# Designing a minibinder against an AHH domain-containing protein

Target, an AHH domain-containing protein from the Chryseobacterium group: MLKGDLRQAHHIIPWELYDNPVVQKASLSSNAFHMNEAINGIPLNNVQHYGSHANYNARIEQYLNNWNAANPNATPDQAYNYAMYIIQKAKTAIQNNPTIKINDLIF

Starting design, a 77-residue minibinder: NLSEKEKRELGAKEVEKYAKIIKKLQKEGASEKEIYRPLNLFLFAAMKITKDKKLVKEFLKELYKEAGLPEEALFSH

Here is the predicted structure of the unmutated complex.
Amino acid sequence: MLKGDLRQAHHIIPWELYDNPVVQKASLSSNAFHMNEAINGIPLNNVQHYGSHANYNARIEQYLNNWNAANPNATPDQAYNYAMYIIQKAKTAIQNNPTIKINDLIF
Amino acid sequence: NLSEKEKRELGAKEVEKYAKIIKKLQKEGASEKEIYRPLNLFLFAAMKITKDKKLVKEFLKELYKEAGLPEEALFSH
Repeated sequence: MLKGDLRQAHHIIPWELYDNPVVQKASLSSNAFHMNEAINGIPLNNVQHYGSHANYNARIEQYLNNWNAANPNATPDQAYNYAMYIIQKAKTAIQNNPTIKINDLIF
Repeated sequence: NLSEKEKRELGAKEVEKYAKIIKKLQKEGASEKEIYRPLNLFLFAAMKITKDKKLVKEFLKELYKEAGLPEEALFSH
């Protein structure tokens, strides 16, 4: 996943969501999404990492669940593409806000 | 319905099975992406054994340790 980074690494799609239907479908895609692959990791500084991540995790879960409900017949590759979209969306928010706890991010 | 002892015995068997597969792939020079497929299959097997996310994490940690994968990537927070 991440190499040589002394800061705490963070699963952008939280590991707690490994059993989410979108994540499971993406894992069956041609790109074989895996929670521990580098694209799903980002280093967080101590400010960003501090405290609970419950709001952040819930926001990611809400995006995945809403998309799944709207796209019940999506292919694994379509689920993978959506997972990549969410990853990039969250990554941009995190990178643009180095002084804000991720739990306080709005994205 | 499986007992906790039965879940742990099944988890250990799956760890041994997939560690062997992953070690073989590593010896053959497999890419990270080629390693992800057996890791995903292992995760599906673990989910059939238990819905306890803590126990699934323990099984995955054991697999990473046995296969020589970087354990620090598993529990980033």

In the starting model, the binder's second helix lay across target Gln24, Ser27 and Leu28, which are helical, and the loop residues Asn31 to Glu37. Its third helix covered target Trp15, Glu16, Tyr18 and Asp19, and its tail reached target Ala9 to His11. All structures and effects on binding were computed, not measured. Each variant was made from, and compared with, the best design so far.

## The beginning of the second helix

Glu32Asp shortened an acidic binder residue that only grazed target Met1. Predicted binding was essentially unchanged, and the edit was not kept. The aspartate found no lasting partner, suggesting that this position contributed little.

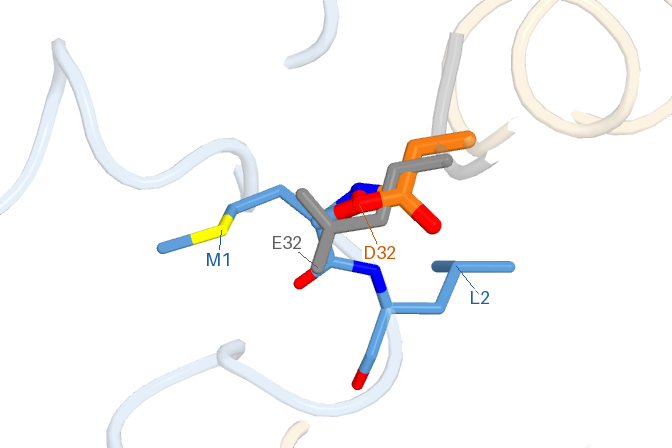
Glu32Asp near target Met1 and Leu2, with the old side chain gray, the new one orange and target residues blue. These views use one predicted model apiece and draw its polar contacts as dashes; the text follows the consensus of the predictions, so the two can differ.

Lys33His replaced a lysine that lay against target Asn31 and hydrogen-bonded to its side chain and backbone. The edit was predicted to be tolerated, but was not carried forward. Histidine still rested on Asn31 and bonded to the backbone of both it and target Ser30, apparently an even trade.

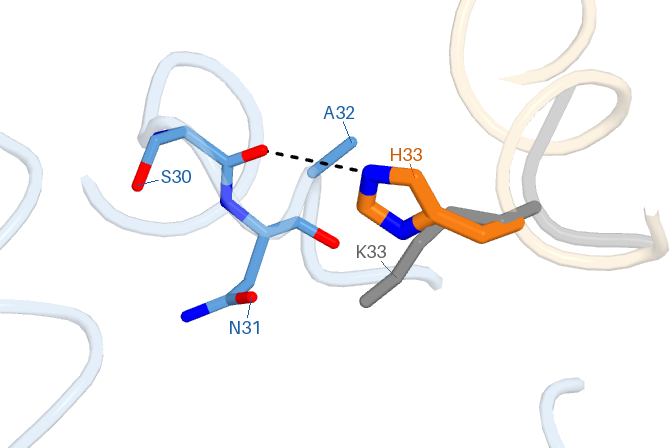
Lys33His beside target Ser30, Asn31 and Ala32.

Tyr36Glu put an acid in place of a ring that rested on target His34 and Glu37. Predicted affinity fell, and the starting design was retained. The variant had no reliable pose, but losing the ring and bringing a negative charge near target Glu37 could both have been costly.

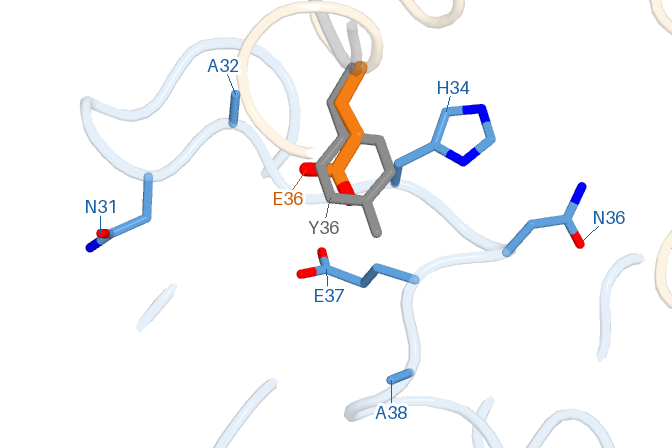
Tyr36Glu with target His34, Asn36 and Glu37.

## Around target Asn36, Leu28 and Trp15

In the binder's tail, Leu74Tyr enlarged a residue that brushed target His11, Trp15 and Asn36. This was predicted to be advantageous, and the variant became the best design so far. The tyrosine settled against Asn36, its broad ring probably closing a gap that leucine had left.

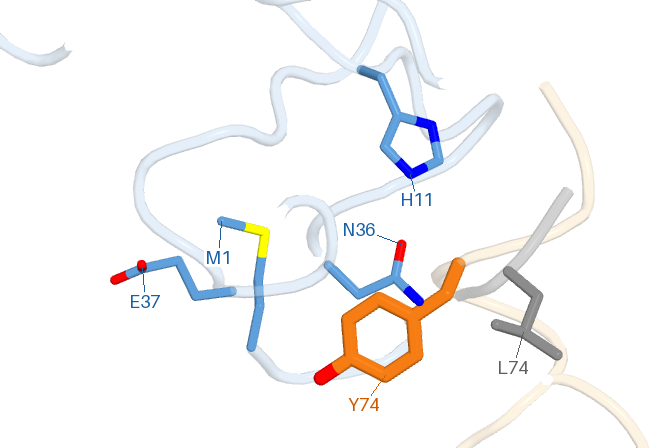
Leu74Tyr near target His11, Asn36 and Glu37.

Phe44Trp enlarged the second-helix ring that covered target Gln24 and Leu28. Predicted affinity stayed about level, so phenylalanine remained. Tryptophan kept the Leu28 contact and hydrogen-bonded to Gln24, while binder Asn40 lost its hold on target Ser27. The gain and loss may have cancelled.

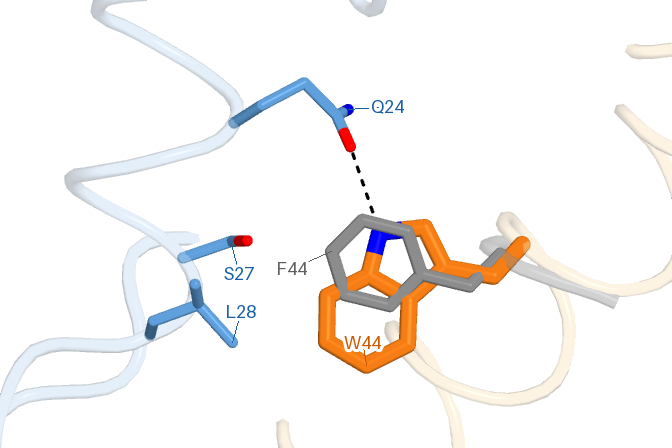
Phe44Trp against target Gln24, Ser27 and Leu28.

Lys51Gly removed a side chain from the loop between the binder's second and third helices, where it had made only glancing contact with target Tyr18. The edit was predicted to be damaging and was dropped. No dependable pose emerged. So faint a contact hardly explained the loss, though glycine may have loosened the loop.

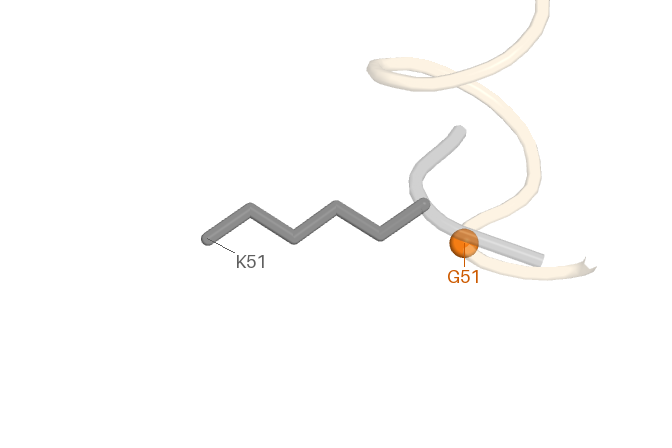
Lys51Gly, with no target residue close enough to be drawn.

Leu60Asp introduced a charge in the third helix, where leucine had leaned on target Trp15. Predicted affinity rose sharply, making this the best design so far. The aspartate hydrogen-bonded to target Trp15 and Asn36, whose indole and amide NH groups are natural partners for a carboxylate. The binder also shifted: its Leu43 reached target Trp15, its Phe44 reached target Tyr18, and its Asn40 exchanged bonds to the target backbone for one to Gln24. The gain probably reflected both the new bonds and this reseating.

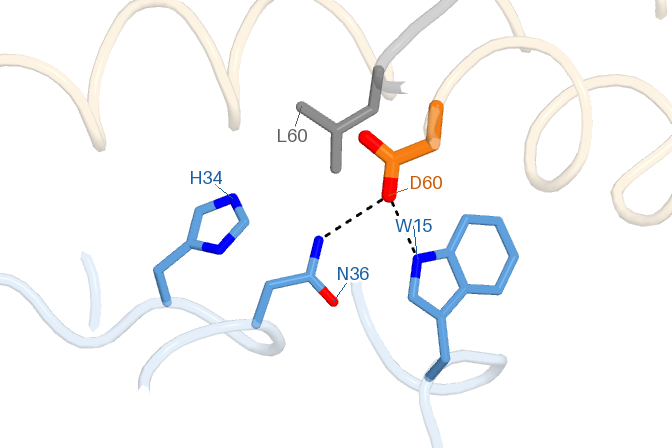
Leu60Asp among target Trp15, His34 and Asn36.

## The face of the second helix and the tail

Phe44Ser and Ser76Asn came together. The phenylalanine had covered target Tyr18, Asp19 and Gln24, while the tail serine lightly touched target Ala9 and Gly41 to Pro43. Predicted binding was reduced, and neither edit was kept. Binder Ser44 only skimmed target Gln24, and binder Asn76 had no stable contact. Loss of the ring was a plausible cause, but the edits were not tested separately.

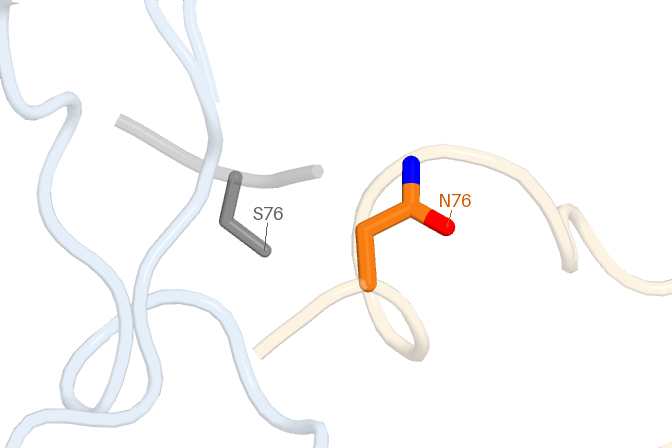
Ser76Asn, with the old binder laid onto the new pose and no target residue close enough to be drawn.

Tyr36Phe removed just the hydroxyl from a ring lying on target Ala32, His34 and Glu37. Predicted affinity fell steeply, so tyrosine stayed. Phenylalanine still touched His34 and Glu37, but the pose moved, breaking the bonds from binder Asn40 to target Gln24 and from binder Asp60 to target Asn36. The tyrosine had shown no hydrogen bond of its own, so the contacts left the cause unclear. Perhaps this polar surface suited a ring with a polar group.

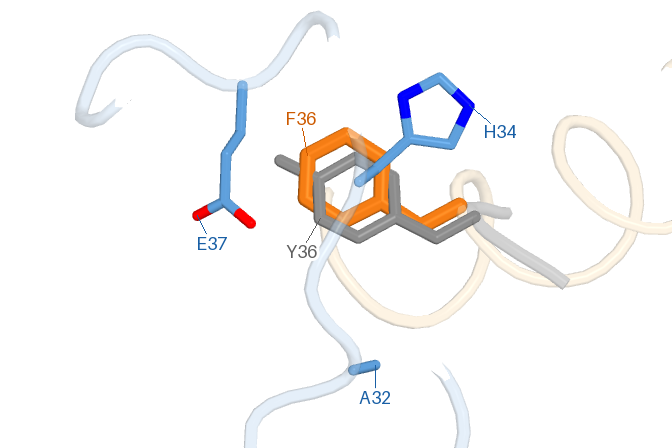
Tyr36Phe over target Ala32, His34 and Glu37.

Lys33Gln was paired with Asn40Ser. The lysine had touched target Asn31 and Ala32 and bonded to the Asn31 backbone, and the asparagine had bonded to target Gln24. The pair was predicted to be strongly damaging and was discarded. Glutamine touched Asn31 without a hydrogen bond, and serine bonded to the backbone of target Phe33. In the shifted pose, binder Leu43 and Phe44 left target Trp15 and Tyr18, respectively. Either edit could have been responsible.

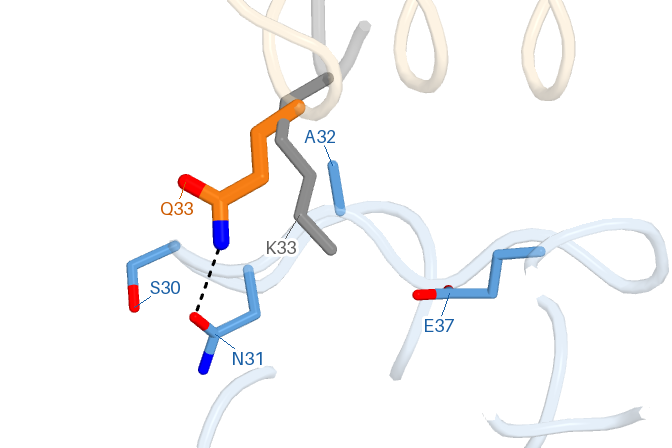
Lys33Gln beside target Ser30, Asn31, Ala32 and Glu37.

Met47Ile placed a branched side chain where methionine had just reached target Tyr18. Predicted binding was greatly reduced, and the edit was set aside. Isoleucine did rest on Tyr18, but the binder moved, losing contacts from its Tyr36, Asn40 and Leu43 to target Ala32, Gln24 and Trp15, respectively. A stiffer, β-branched residue may have fitted only at the expense of the overall pose.

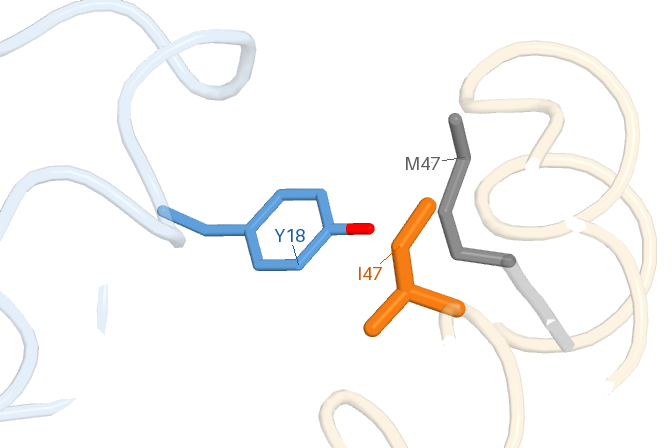
Met47Ile next to target Tyr18.

## The target loop from Trp15 to Asp19

Lys53Arg kept the charge of a third-helix residue that bonded to the backbone of target Glu16, lay on target Tyr18 and formed a salt bridge with target Asp19. There was a large fall in predicted affinity, and lysine was retained. Arginine made all the same contacts, yet the pose shifted and lost the three contacts also lost with Met47Ile. Its bulkier tip perhaps fitted only by displacing the binder.

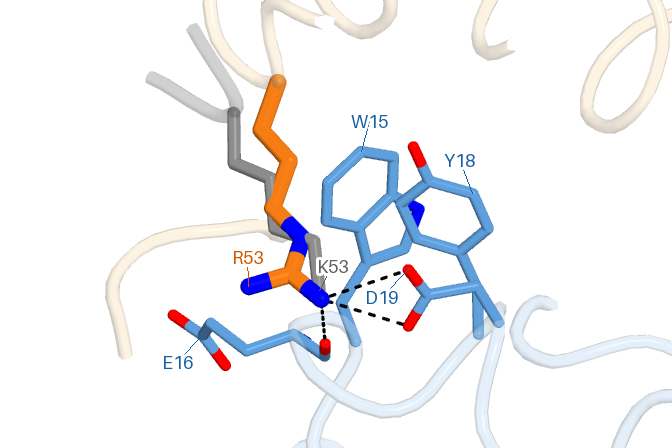
Lys53Arg with target Trp15, Glu16, Tyr18 and Asp19.

Lys57Asn shortened and neutralized a residue that stretched over target Trp15 to form a salt bridge with target Glu16. Predicted binding was much reduced, and the variant went no further. Its pose was uncertain, but asparagine presumably lacked both the reach to cover the indole and the charge to pair with the acid.

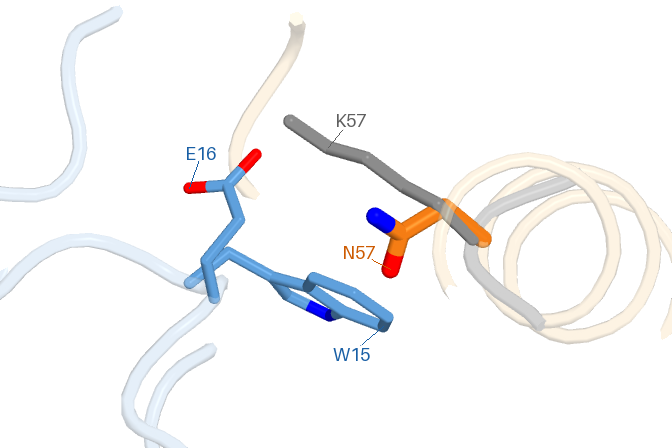
Lys57Asn near target Trp15 and Glu16, with the variant laid onto the earlier design's pose.

Leu43Met and Phe44Asp changed neighbors in the second helix. The leucine had touched target Trp15 and Tyr18, and the phenylalanine target Tyr18, Asp19 and Gln24. Predicted affinity dropped a long way, and both edits were abandoned. Methionine kept the leucine's contacts and added target His34, whereas aspartate held none steadily. Replacing a ring with an acid near target Asp19 was the likelier problem, although no variant isolated it.

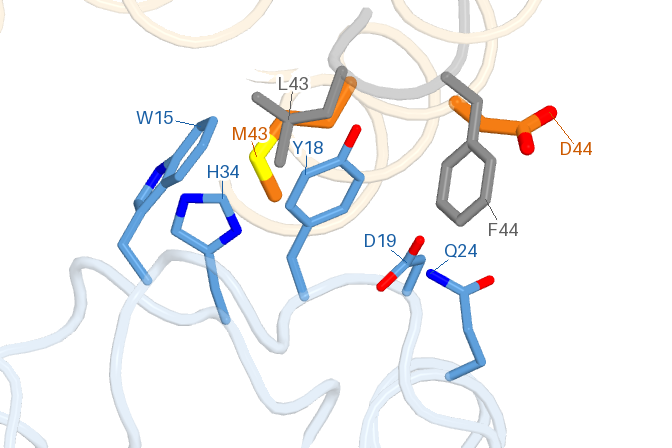
Leu43Met and Phe44Asp facing target Trp15, Tyr18, Asp19, Gln24 and His34.

Lys53Gly and Ala73His removed the lysine that engaged target Glu16, Tyr18 and Asp19 and enlarged a tail alanine lying against target Asn36. Together they were predicted to be severely damaging, so neither was adopted. The model could not place this variant with confidence. A lost salt bridge, a more flexible helix or crowding by histidine could each have contributed.

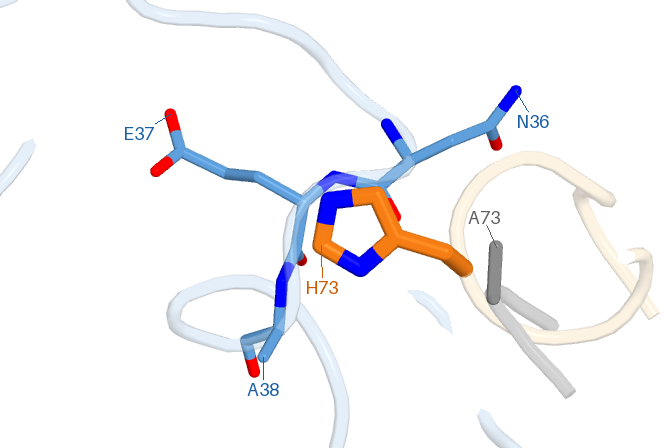
Ala73His near target Asn36, Glu37 and Ala38, with the variant laid onto the earlier design's pose.

## Between target Tyr18 and Glu37

Asn40Tyr and Met47Gln replaced the asparagine bonded to target Gln24 and the methionine that grazed target Tyr18. Predicted binding was improved, and this variant became the best design so far. The tyrosine nestled among target Tyr18, Val23, Gln24, Ser27, His34 and Met35 and hydrogen-bonded to the Tyr18 backbone, while glutamine took over the bond to Gln24. As the pose shifted, binder Arg37 bonded to the backbone of target Ser27 and Ser29, and binder Leu43 left target Trp15. The ring seemed to fill a hollow too large for asparagine, but the gain could be assigned only to the pair.

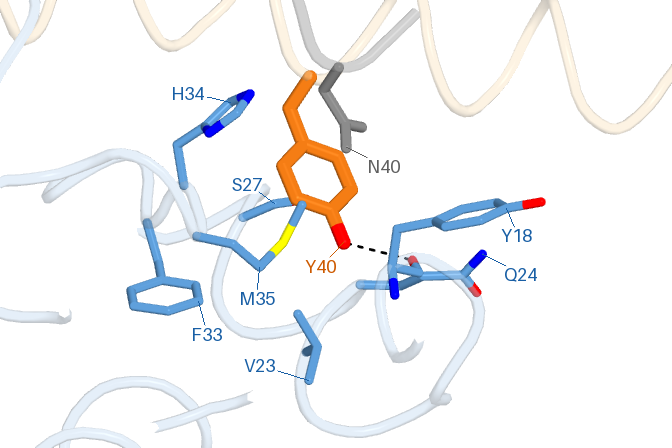
Asn40Tyr among target Tyr18, Val23, Gln24, Ser27, His34 and Met35.

Tyr36Trp enlarged a ring that now lay on target His34, Asn36 and Glu37 and bonded to the Asn36 backbone. The edit was predicted to be tolerated, with no clear gain, and tyrosine was kept. Tryptophan touched the same residues without that bond, and new contacts from binder Arg37 and Leu43 may have compensated. Like tyrosine, and unlike glutamate or phenylalanine in earlier designs, it combined a ring with a polar group.

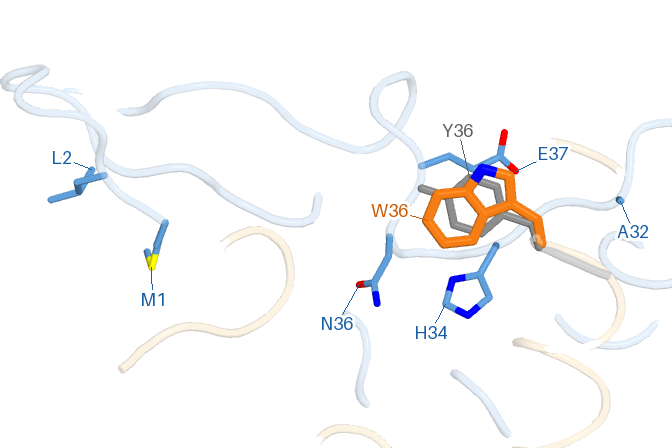
Tyr36Trp over target Ala32, His34, Asn36 and Glu37.

## What the target wants from a binder

The best design overall carried Leu74Tyr, Leu60Asp, Asn40Tyr and Met47Gln. Its predicted binding was greatly improved over the start, and its interface was modelled with confidence.

Final design: NLSEKEKRELGAKEVEKYAKIIKKLQKEGASEKEIYRPLYLFLFAAQKITKDKKLVKEFDKELYKEAGLPEEAYFSH

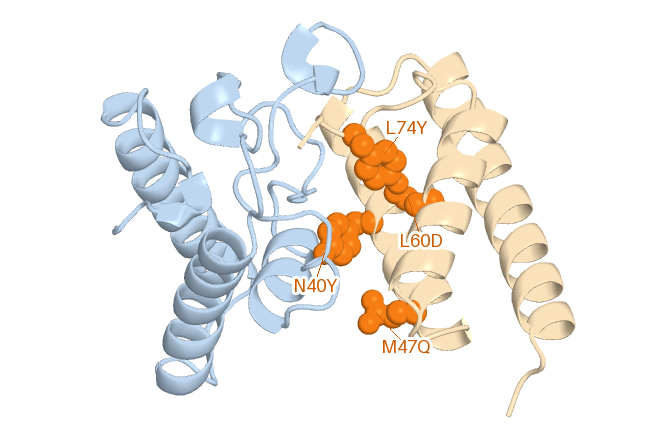
The final complex, with the target pale blue, the binder pale orange and the side chains that differ from the start as orange spheres.

Along the binder's second helix, the predictions favored aromatic residues: tyrosine or tryptophan at 36 over target His34 and Glu37, and phenylalanine or tryptophan at 44 over target Gln24 and Leu28. They also favored, as a pair, Tyr40 in the hollow beside target Tyr18 and Gln47 bonded to target Gln24. Lysine or histidine at 33 bonded to the target backbone at Asn31, and binder Arg37, never edited, held the backbone nearby.

On the third helix, they favored lysines at 53 and 57, lying over target Tyr18 and Trp15 and pairing with target Asp19 and Glu16. Aspartate at 60 gave the largest predicted gain, although in the final model it rested on target Trp15 without its earlier hydrogen bonds. In the tail, tyrosine at 74 covered target Trp15 and Asn36.

The predictions argued against glutamate at binder position 36, glycine at 51 and asparagine at 57, and, on evidence from paired edits only, against small or acidic residues at 44. They also disfavored the seemingly mild Tyr36Phe, Met47Ile and Lys53Arg, each of which kept local contact with the target while shifting the binder and losing contacts elsewhere.